# Mutating a minibinder against a Bacteroidota polyketide cyclase

The binder covers a largely hydrophobic surface of a polyketide cyclase from Bacteroidota, formed by a helix and the neighbouring strands and loops, with charged residues scattered among them. The 64-residue minibinder meets it mainly through its first two helices and the loops that follow them.

Target sequence: MRHENIHITTDIDINASKETVWKALTDIKSWQDWASLVHSCRGNVEKDGELTLRFINPQGGSYAFKRTVFLYDEGNAFGWTGDAFAGMKDFHVFELESIDNQRTRFIQSDGLHGADVPGIKQLEQAMLKGYEIFNQELKNFIEDPDSNQLFTNHQ

Starting binder: MKTQKEKVEEFRKELAEALKEIIRQYKKNGGSFPSNITKEDLIEFIKYAGRYVEDDPEIIKELE

Structure prediction before any mutation:
């Protein structure tokens, strides 16, 4: 396995408590309602739980990405791993840090180990923008006063 | 300044260009990389990494 890696880290400050951000983040069924790049996300957000993610591809051709929760630290972090291609795995992590009782730093990171593909740094930069879009959409969802994720079920 | 829709469109364009650059490098190296990555592996990588882009047959066709 080759050792050149993708490693992306993004963050955004969300004007909500860590508990509020955690509840929104881990309600993965709701992602399809606010994350414009996500078709659906289903499964069990718990250590060793299985997730099935589908992303929006406007030209069709949807592919289910199966992931395993390898990191689950209630209220603080969760992350998944799974096959990317050619025996390589991605490691995707979400982390929360309190700024204060009413503000949270949301950190999203992704690592793809063993990729030795010329031009991969340009891809890394593009993928970073996709994660920034997700971060902003989570922030928008949580901070929207009309949000109902805390009091109602999502389909 | 940019809307969320414009940001998504820019992301998809940049992702597509990044995938095309990887293909150009593959061809420049005579249909191989210094690593042991096969053509099939590269196709799988492009499909994996391009999950957000419009299905662009031109991306895959550049490997042919």
């Amino acid at each position: 396995m080759r050792h050149e890696n993708i490693h992306i880290t993004t963050d955004i400050d969300i004007n909500a408590s860590k508990e509020t951000v955690w509840k929104a983040l881990t309600d993965i069924k709701s992602w399809q309602d606010w994350a414009s790049l996500v078709h659906s996300c289903r499964g069990n957000v718990e250590k060793d739980g299985e997730l099935t993610l589908r992303f929006i591809n406007p030209q069709g051709g949807s592919y289910a990405f199966k992931r395993t929760v390898f990191l689950y630290d209630e209220g603080n972090a969760f992350g998944w791993t799974g096959d990317a291609f050619a025996g390589m795995k991605d490691f995707h992590v979400f982390e929360l840090e309190s700024i204060d009782n009413q503000r949270t730093r949301f950190i999203q990171s992704d690592g793809l180990h063993g990729a030795d593909v010329p031009g991969i740094k340009q891809l890394e930069q593009a993928m970073l923008k996709g994660y920034e879009i997700f971060n902003q959409e989570l922030k928008n969802f949580i901070e929207d006063p009309d949000s109902n994720q805390l009091f109602t079920n999502h389909q | 300044m940019k809307t969320q829709k414009e940001k998504v469109e820019e992301f998809r364009k940049e992702l597509a260009e990044a995938l095309k650059e990887i293909i150009r490098q593959y061809k420049k190296n005579g249909g191989s990389f210094p690593s042991n990555i096969t053509k099939e592996d590269l196709i799988e990588f492009i499909k994996y990494a391009g999950r957000y882009v419009e299905d662009d047959p031109e991306i895959i066709k550049e490997l042919e």

All structures and outcomes here are computed predictions, and none has been tested experimentally. Each design mutates the best design so far, initially the starting binder.

## F11R and E44F

If F11R and E44F go ahead, the best design so far is predicted to remain by far the better binder. Binder F11, in helix 1, rests against target L37, A126, K129, G130 and I133, while E44 in helix 2 only grazes the target. The variant has no reliable pose. Putting a charge into the greasy site around F11 is a plausible cause, though E44F may contribute.

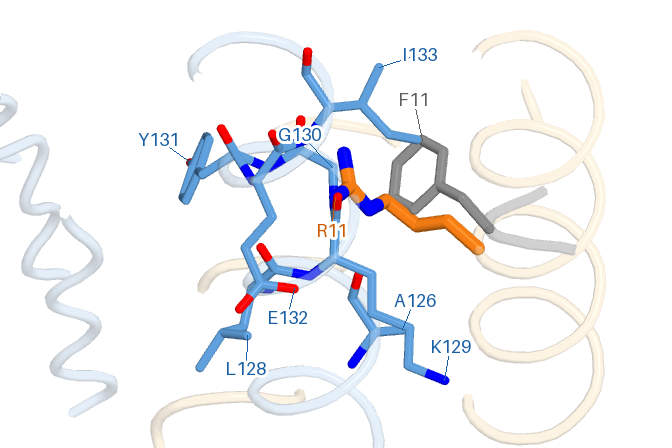
F11R laid onto the earlier design's pose near target A126, K129, G130 and I133, with the old side chain gray, the new one orange and target residues blue. Each close-up shows one of several predicted models, with close polar atoms joined by dashes; the text follows the consensus of the predictions, so the two can differ.

## Y52F and E54G

Introducing Y52F and E54G is predicted to leave binding about intact. In the loop after helix 2, F52 sits against target L37 and F55 just as tyrosine does, suggesting that the ring matters more than the hydroxyl. Position 54 only skims the target either way.

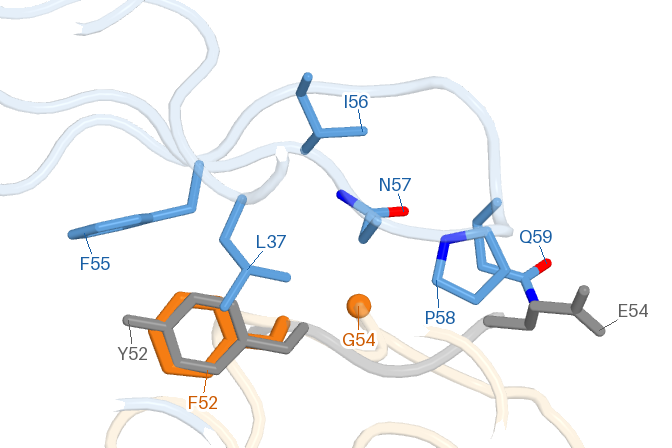
Y52F and E54G beside target L37, F55, N57 and Q59.

## Q4Y and A18Y

By the model's reckoning, the Q4Y/A18Y variant is a far weaker binder. In helix 1, Q4 hydrogen-bonds to target E137 and A18 lies against target Q122 and L123. The variant cannot be placed with confidence, perhaps because a tyrosine is too bulky for one or both sites.

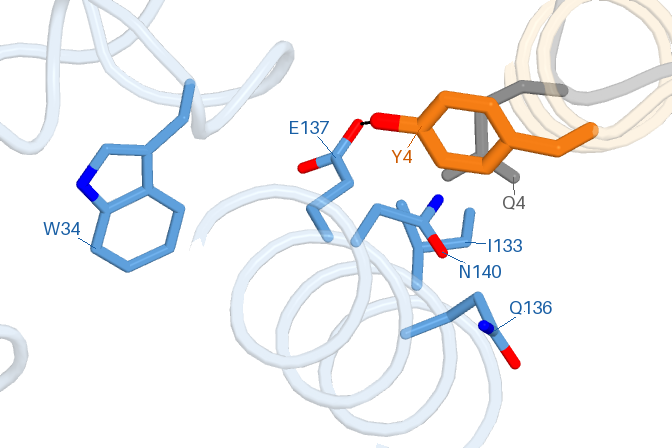
Q4Y near target W34, I133 and E137.

## E17K and R51E

With E17K and R51E, predicted binding falls far behind the best design so far. Position 17 remains peripheral, but loop residue 51 leaves target F55 and F65 for N57. Binder Y52 also loses target L37, A49 loses target L123, and S35 loses its hydrogen bond to target D116. A few new contacts apparently cannot make up for this rearrangement.

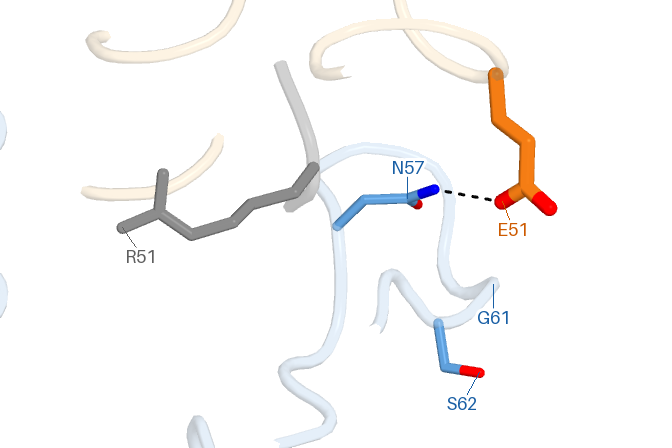
R51E near target N57, G61 and S62, with the old binder laid onto the new pose.

## L19K and A49S

Introducing L19K and A49S lowers predicted binding. Binder A49 in helix 2 packs against target L123, and L19 in helix 1 brushes it. Neither replacement keeps a steady contact, which suggests that this leucine prefers nonpolar neighbours.

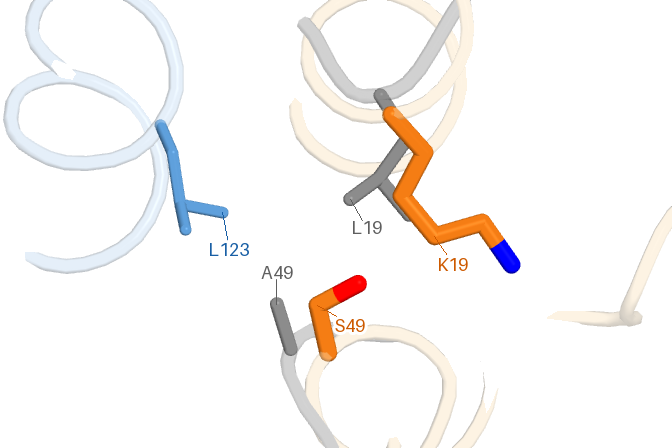
A49S and L19K around target L123.

## F45L

The model rates the F45L variant a stronger binder than the best design so far. Leucine keeps the phenylalanine's contacts from helix 2 to target F85 and L123, and binder L19 now settles against L123 too. The smaller hydrophobic side chain may let the helices fit more snugly. F45L is carried forward.

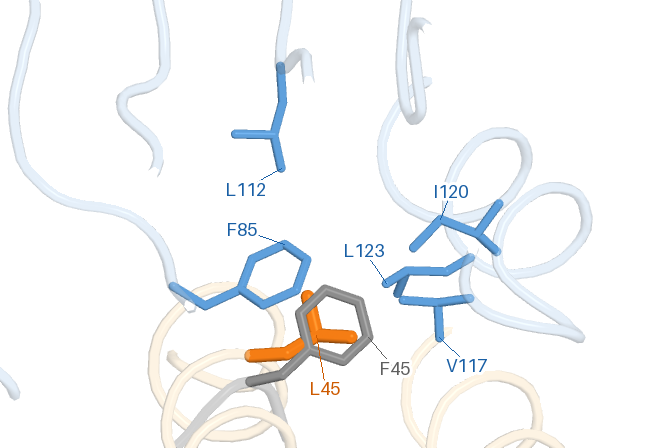
F45L among target F85, L112, V117, I120 and L123.

## V8A and V53L

With V8A and V53L, the best design so far is predicted to be outperformed. Position 8 in helix 1 loosens its contact with target I133, and loop residue 53 loses a backbone hydrogen bond to target N57. Binder R12 lets go of target I56 and P58, while R51 gains a hydrogen bond to target Y131. That bond may help, but the contacts do not fully explain the gain. Both mutations are kept.

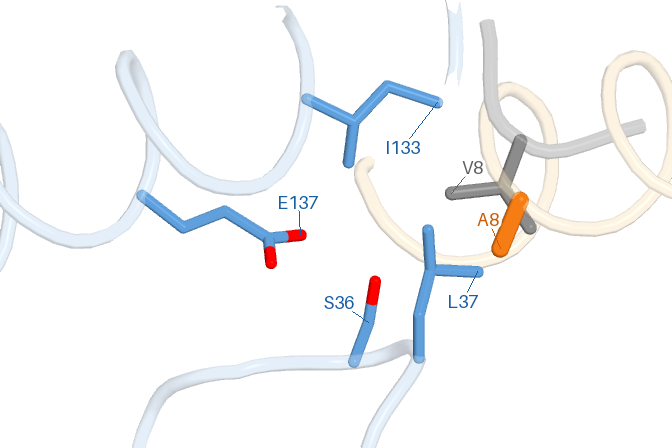
V8A near target S36, L37 and I133.

## R12Q and I60T

Introducing R12Q and I60T is expected to lower binding sharply. In helix 1, Q12 hydrogen-bonds to the backbone of target I56 and meets P58, where arginine makes only glancing contact with the target. However, binder R51 loses its bond to target Y131. Position 60 in helix 3 stays off the interface, so any harm from threonine is probably indirect, perhaps through the binder's fold.

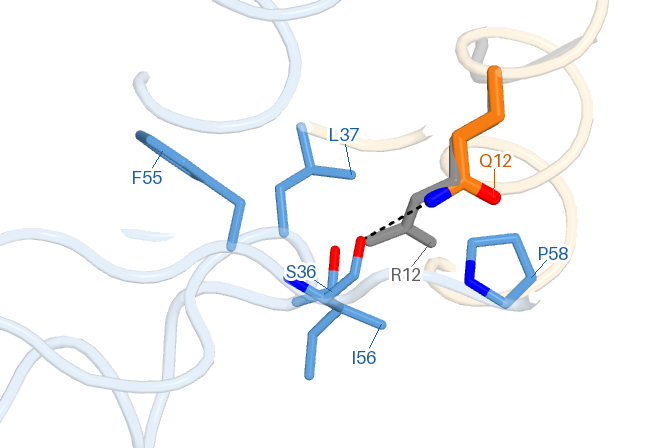
R12Q near target F55, I56 and P58.

## Q4E and A8Y

By the model's reckoning, the Q4E/A8Y variant is a weaker binder. Binder Q4 hydrogen-bonds to target E137 and the backbone of W34. Glutamate loses both bonds and brings a negative charge close to E137, a likely source of repulsion. Y8 reaches target L37, but binder R51 again loses target Y131.

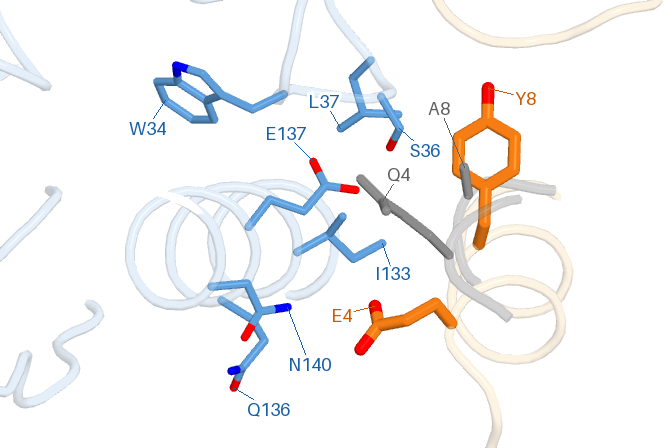
Q4E and A8Y near target W34, L37 and E137.

## S35H and Y48E

If S35H and Y48E go ahead, the best design so far stays well ahead in predicted binding. Loop residue 35 loses its hydrogen bond to the backbone of target D116. In helix 2, Y48 packs against target F65, A84 and D90 and hydrogen-bonds to D90, whereas glutamate keeps only F65 and adds a salt bridge to target R67. That bridge seems poor compensation, especially as binder E44 and R51 also lose hydrogen bonds.

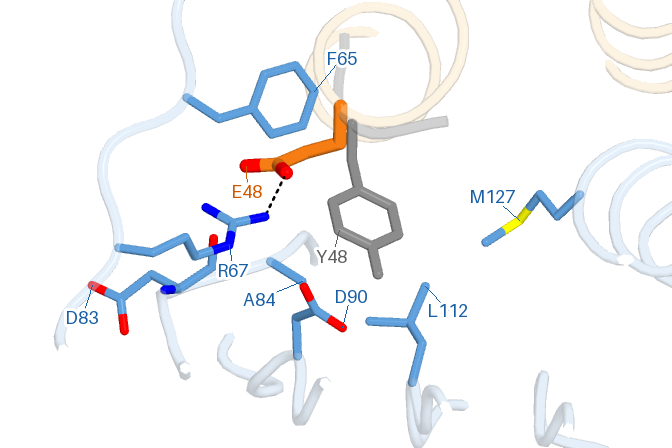
Y48E among target F65, R67, A84 and D90.

## R51M

Introducing R51M reduces predicted binding. Methionine still lies against target F55 and F65 but cannot replace arginine's hydrogen bond to target Y131. As this is the only mutation, it suggests that arginine's polar tip adds something that nonpolar packing alone does not.

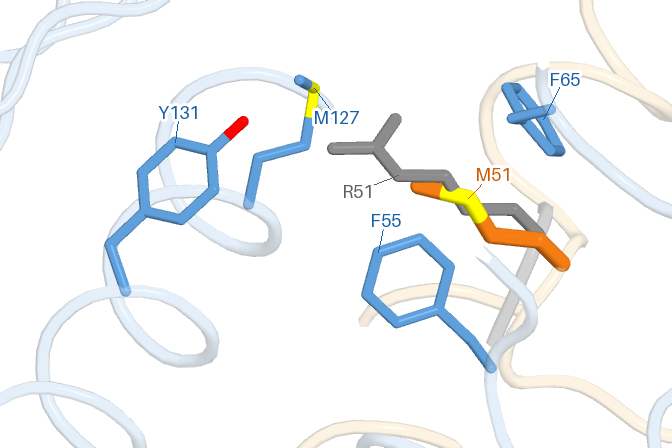
R51M beside target F55, F65 and Y131.

## E17Y and K47E

The model finds the E17Y/K47E variant about as good a binder as the best design so far. Y17 firms up a marginal contact with target Q122, and position 47 in helix 2 only brushes target Y63 with either charge. Both appear to be tolerant edge positions, and neither mutation is kept.

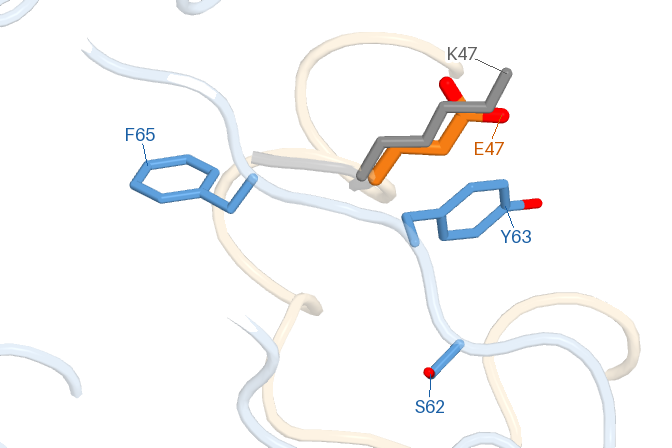
K47E near target S62, Y63 and F65.

## F11I and I60F

With F11I and I60F, the best design so far remains much the better predicted binder. The variant has no dependable pose. Isoleucine is hydrophobic but shorter and branched, and may fail to fill the site that F11 occupies between target L37 and the target helix. I60F, away from the interface, could also play a part.

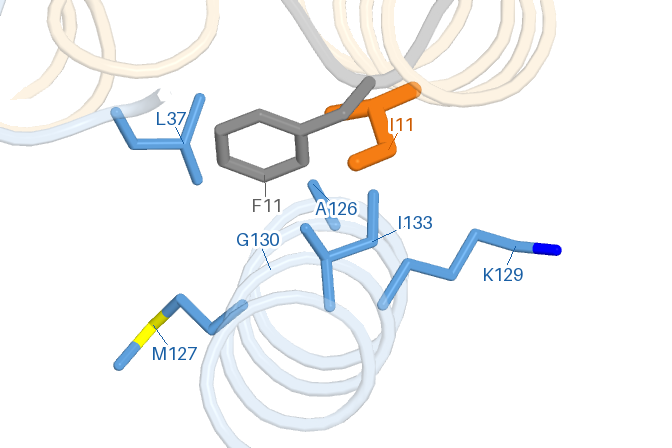
F11I near target L37, A126, G130 and I133.

## L15P

Introducing L15P greatly lowers predicted binding. Binder L15 packs against target A126 from the middle of helix 1, and with proline no credible pose emerges. Proline lacks the backbone NH that a helix needs, so it probably distorts this whole binding face.

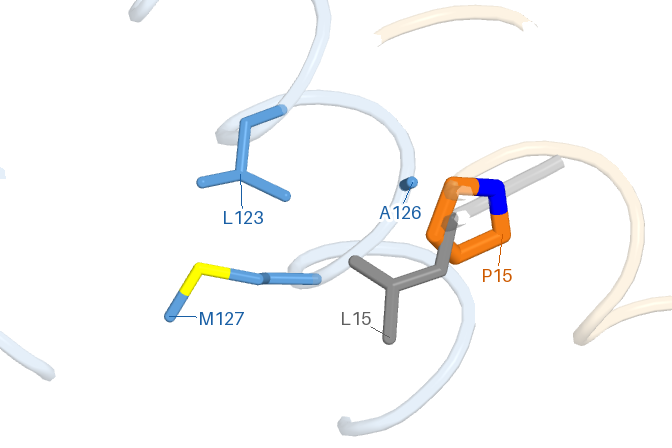
L15P near target L123, A126 and M127.

## F11G

By the model's reckoning, the F11G variant is a far weaker binder, and its pose is uncertain. Glycine removes the ring that spans target L37 to I133 and may also loosen helix 1. This lone mutation shows that the prediction depends on position 11. Together with the arginine and isoleucine variants, it suggests a need for a large aromatic side chain.

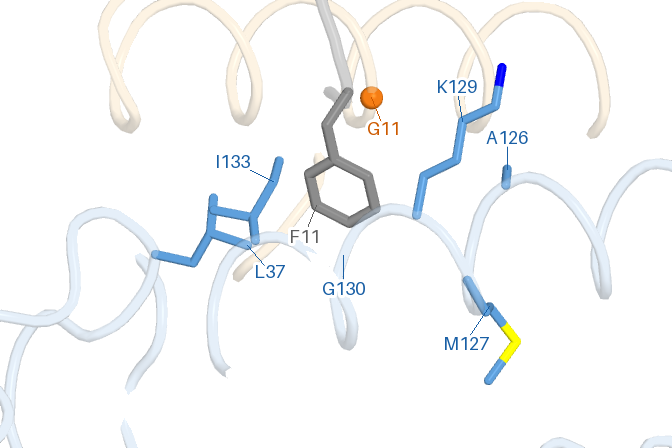
F11G laid onto the earlier design's pose near target L37, A126, G130 and I133.

## I22L and E44P

With I22L and E44P, predicted binding drops far below the best design so far. In helix 1, I22 fits against target V117, G119 and L123, while leucine keeps only V117. P44 still meets target F85 but loses glutamate's hydrogen bond to the backbone of target A86, and may bend helix 2. Either mutation could be responsible.

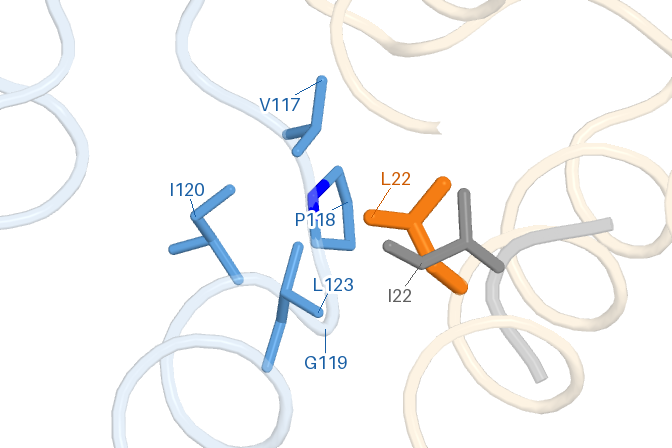
I22L beside target V117, G119 and L123.

## E54P and D56R

Introducing E54P and D56R raises predicted binding. P54 packs against target I56, which glutamate only grazes, and R56 in helix 3 reaches target Y63, where aspartate has no steady contact. Proline may stiffen this loop, and arginine's long side chain suits an aromatic neighbour. Both are carried forward, with their separate effects unknown.

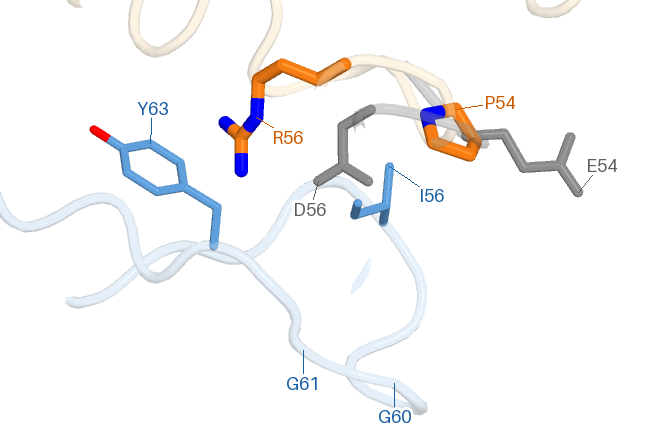
D56R and E54P near target I56 and Y63.

## A8V and K47R

The model rates the A8V/K47R variant level with the best design so far. V8 packs against target L37 and I133 more fully than alanine, but binder P54 loses target I56, and position 47 has no lasting contact either way. Position 8 seems to accept either small side chain. Neither mutation is kept.

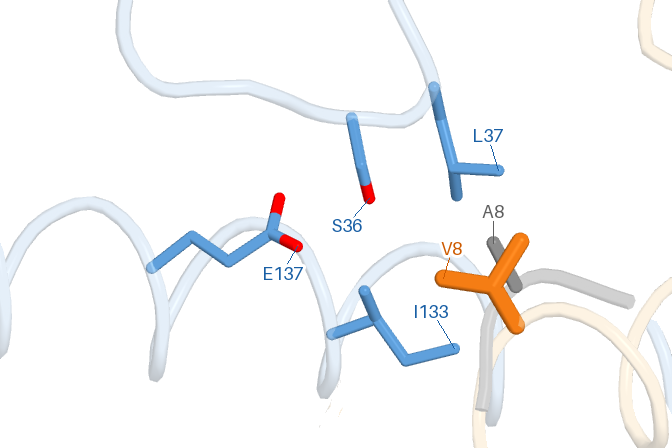
A8V near target S36, L37 and I133.

## The final design and the target's preferences

The best design overall carries V8A, F45L, V53L, E54P and D56R. It is predicted to bind far better than the starting binder, with a confidently modelled interface.

Final binder: MKTQKEKAEEFRKELAEALKEIIRQYKKNGGSFPSNITKEDLIELIKYAGRYLPDRPEIIKELE

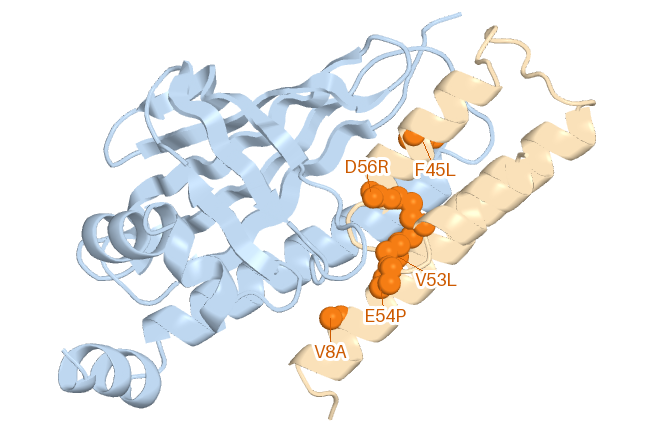
The whole final complex, with the target pale blue, the binder pale orange and the side chains that differ from the start as orange spheres.

The predictions favor an intact helix 1 with F11 against the target helix and L15 on target A126. Around target L123 they favor close-fitting nonpolar residues: binder A18, L19, I22, A49 and L45, where leucine does better than phenylalanine. Aromatic rings suit binder position 48, against target F65, and position 52, against target L37 and F55.

The favored polar contacts join binder Q4 to target W34 and E137, S35 to target D116, E44 to target A86, Y48 to target D90, and R51 to target Y131. Of these, only position 51 is tested alone. Binder P54 and R56 together extend the interface to target I56 and Y63, while positions 17 and 47 appear flexible in what they accept.

The predictions argue against replacing F11, putting proline inside the interface helices, placing polar side chains beside target L123, or bringing an acid close to target E137.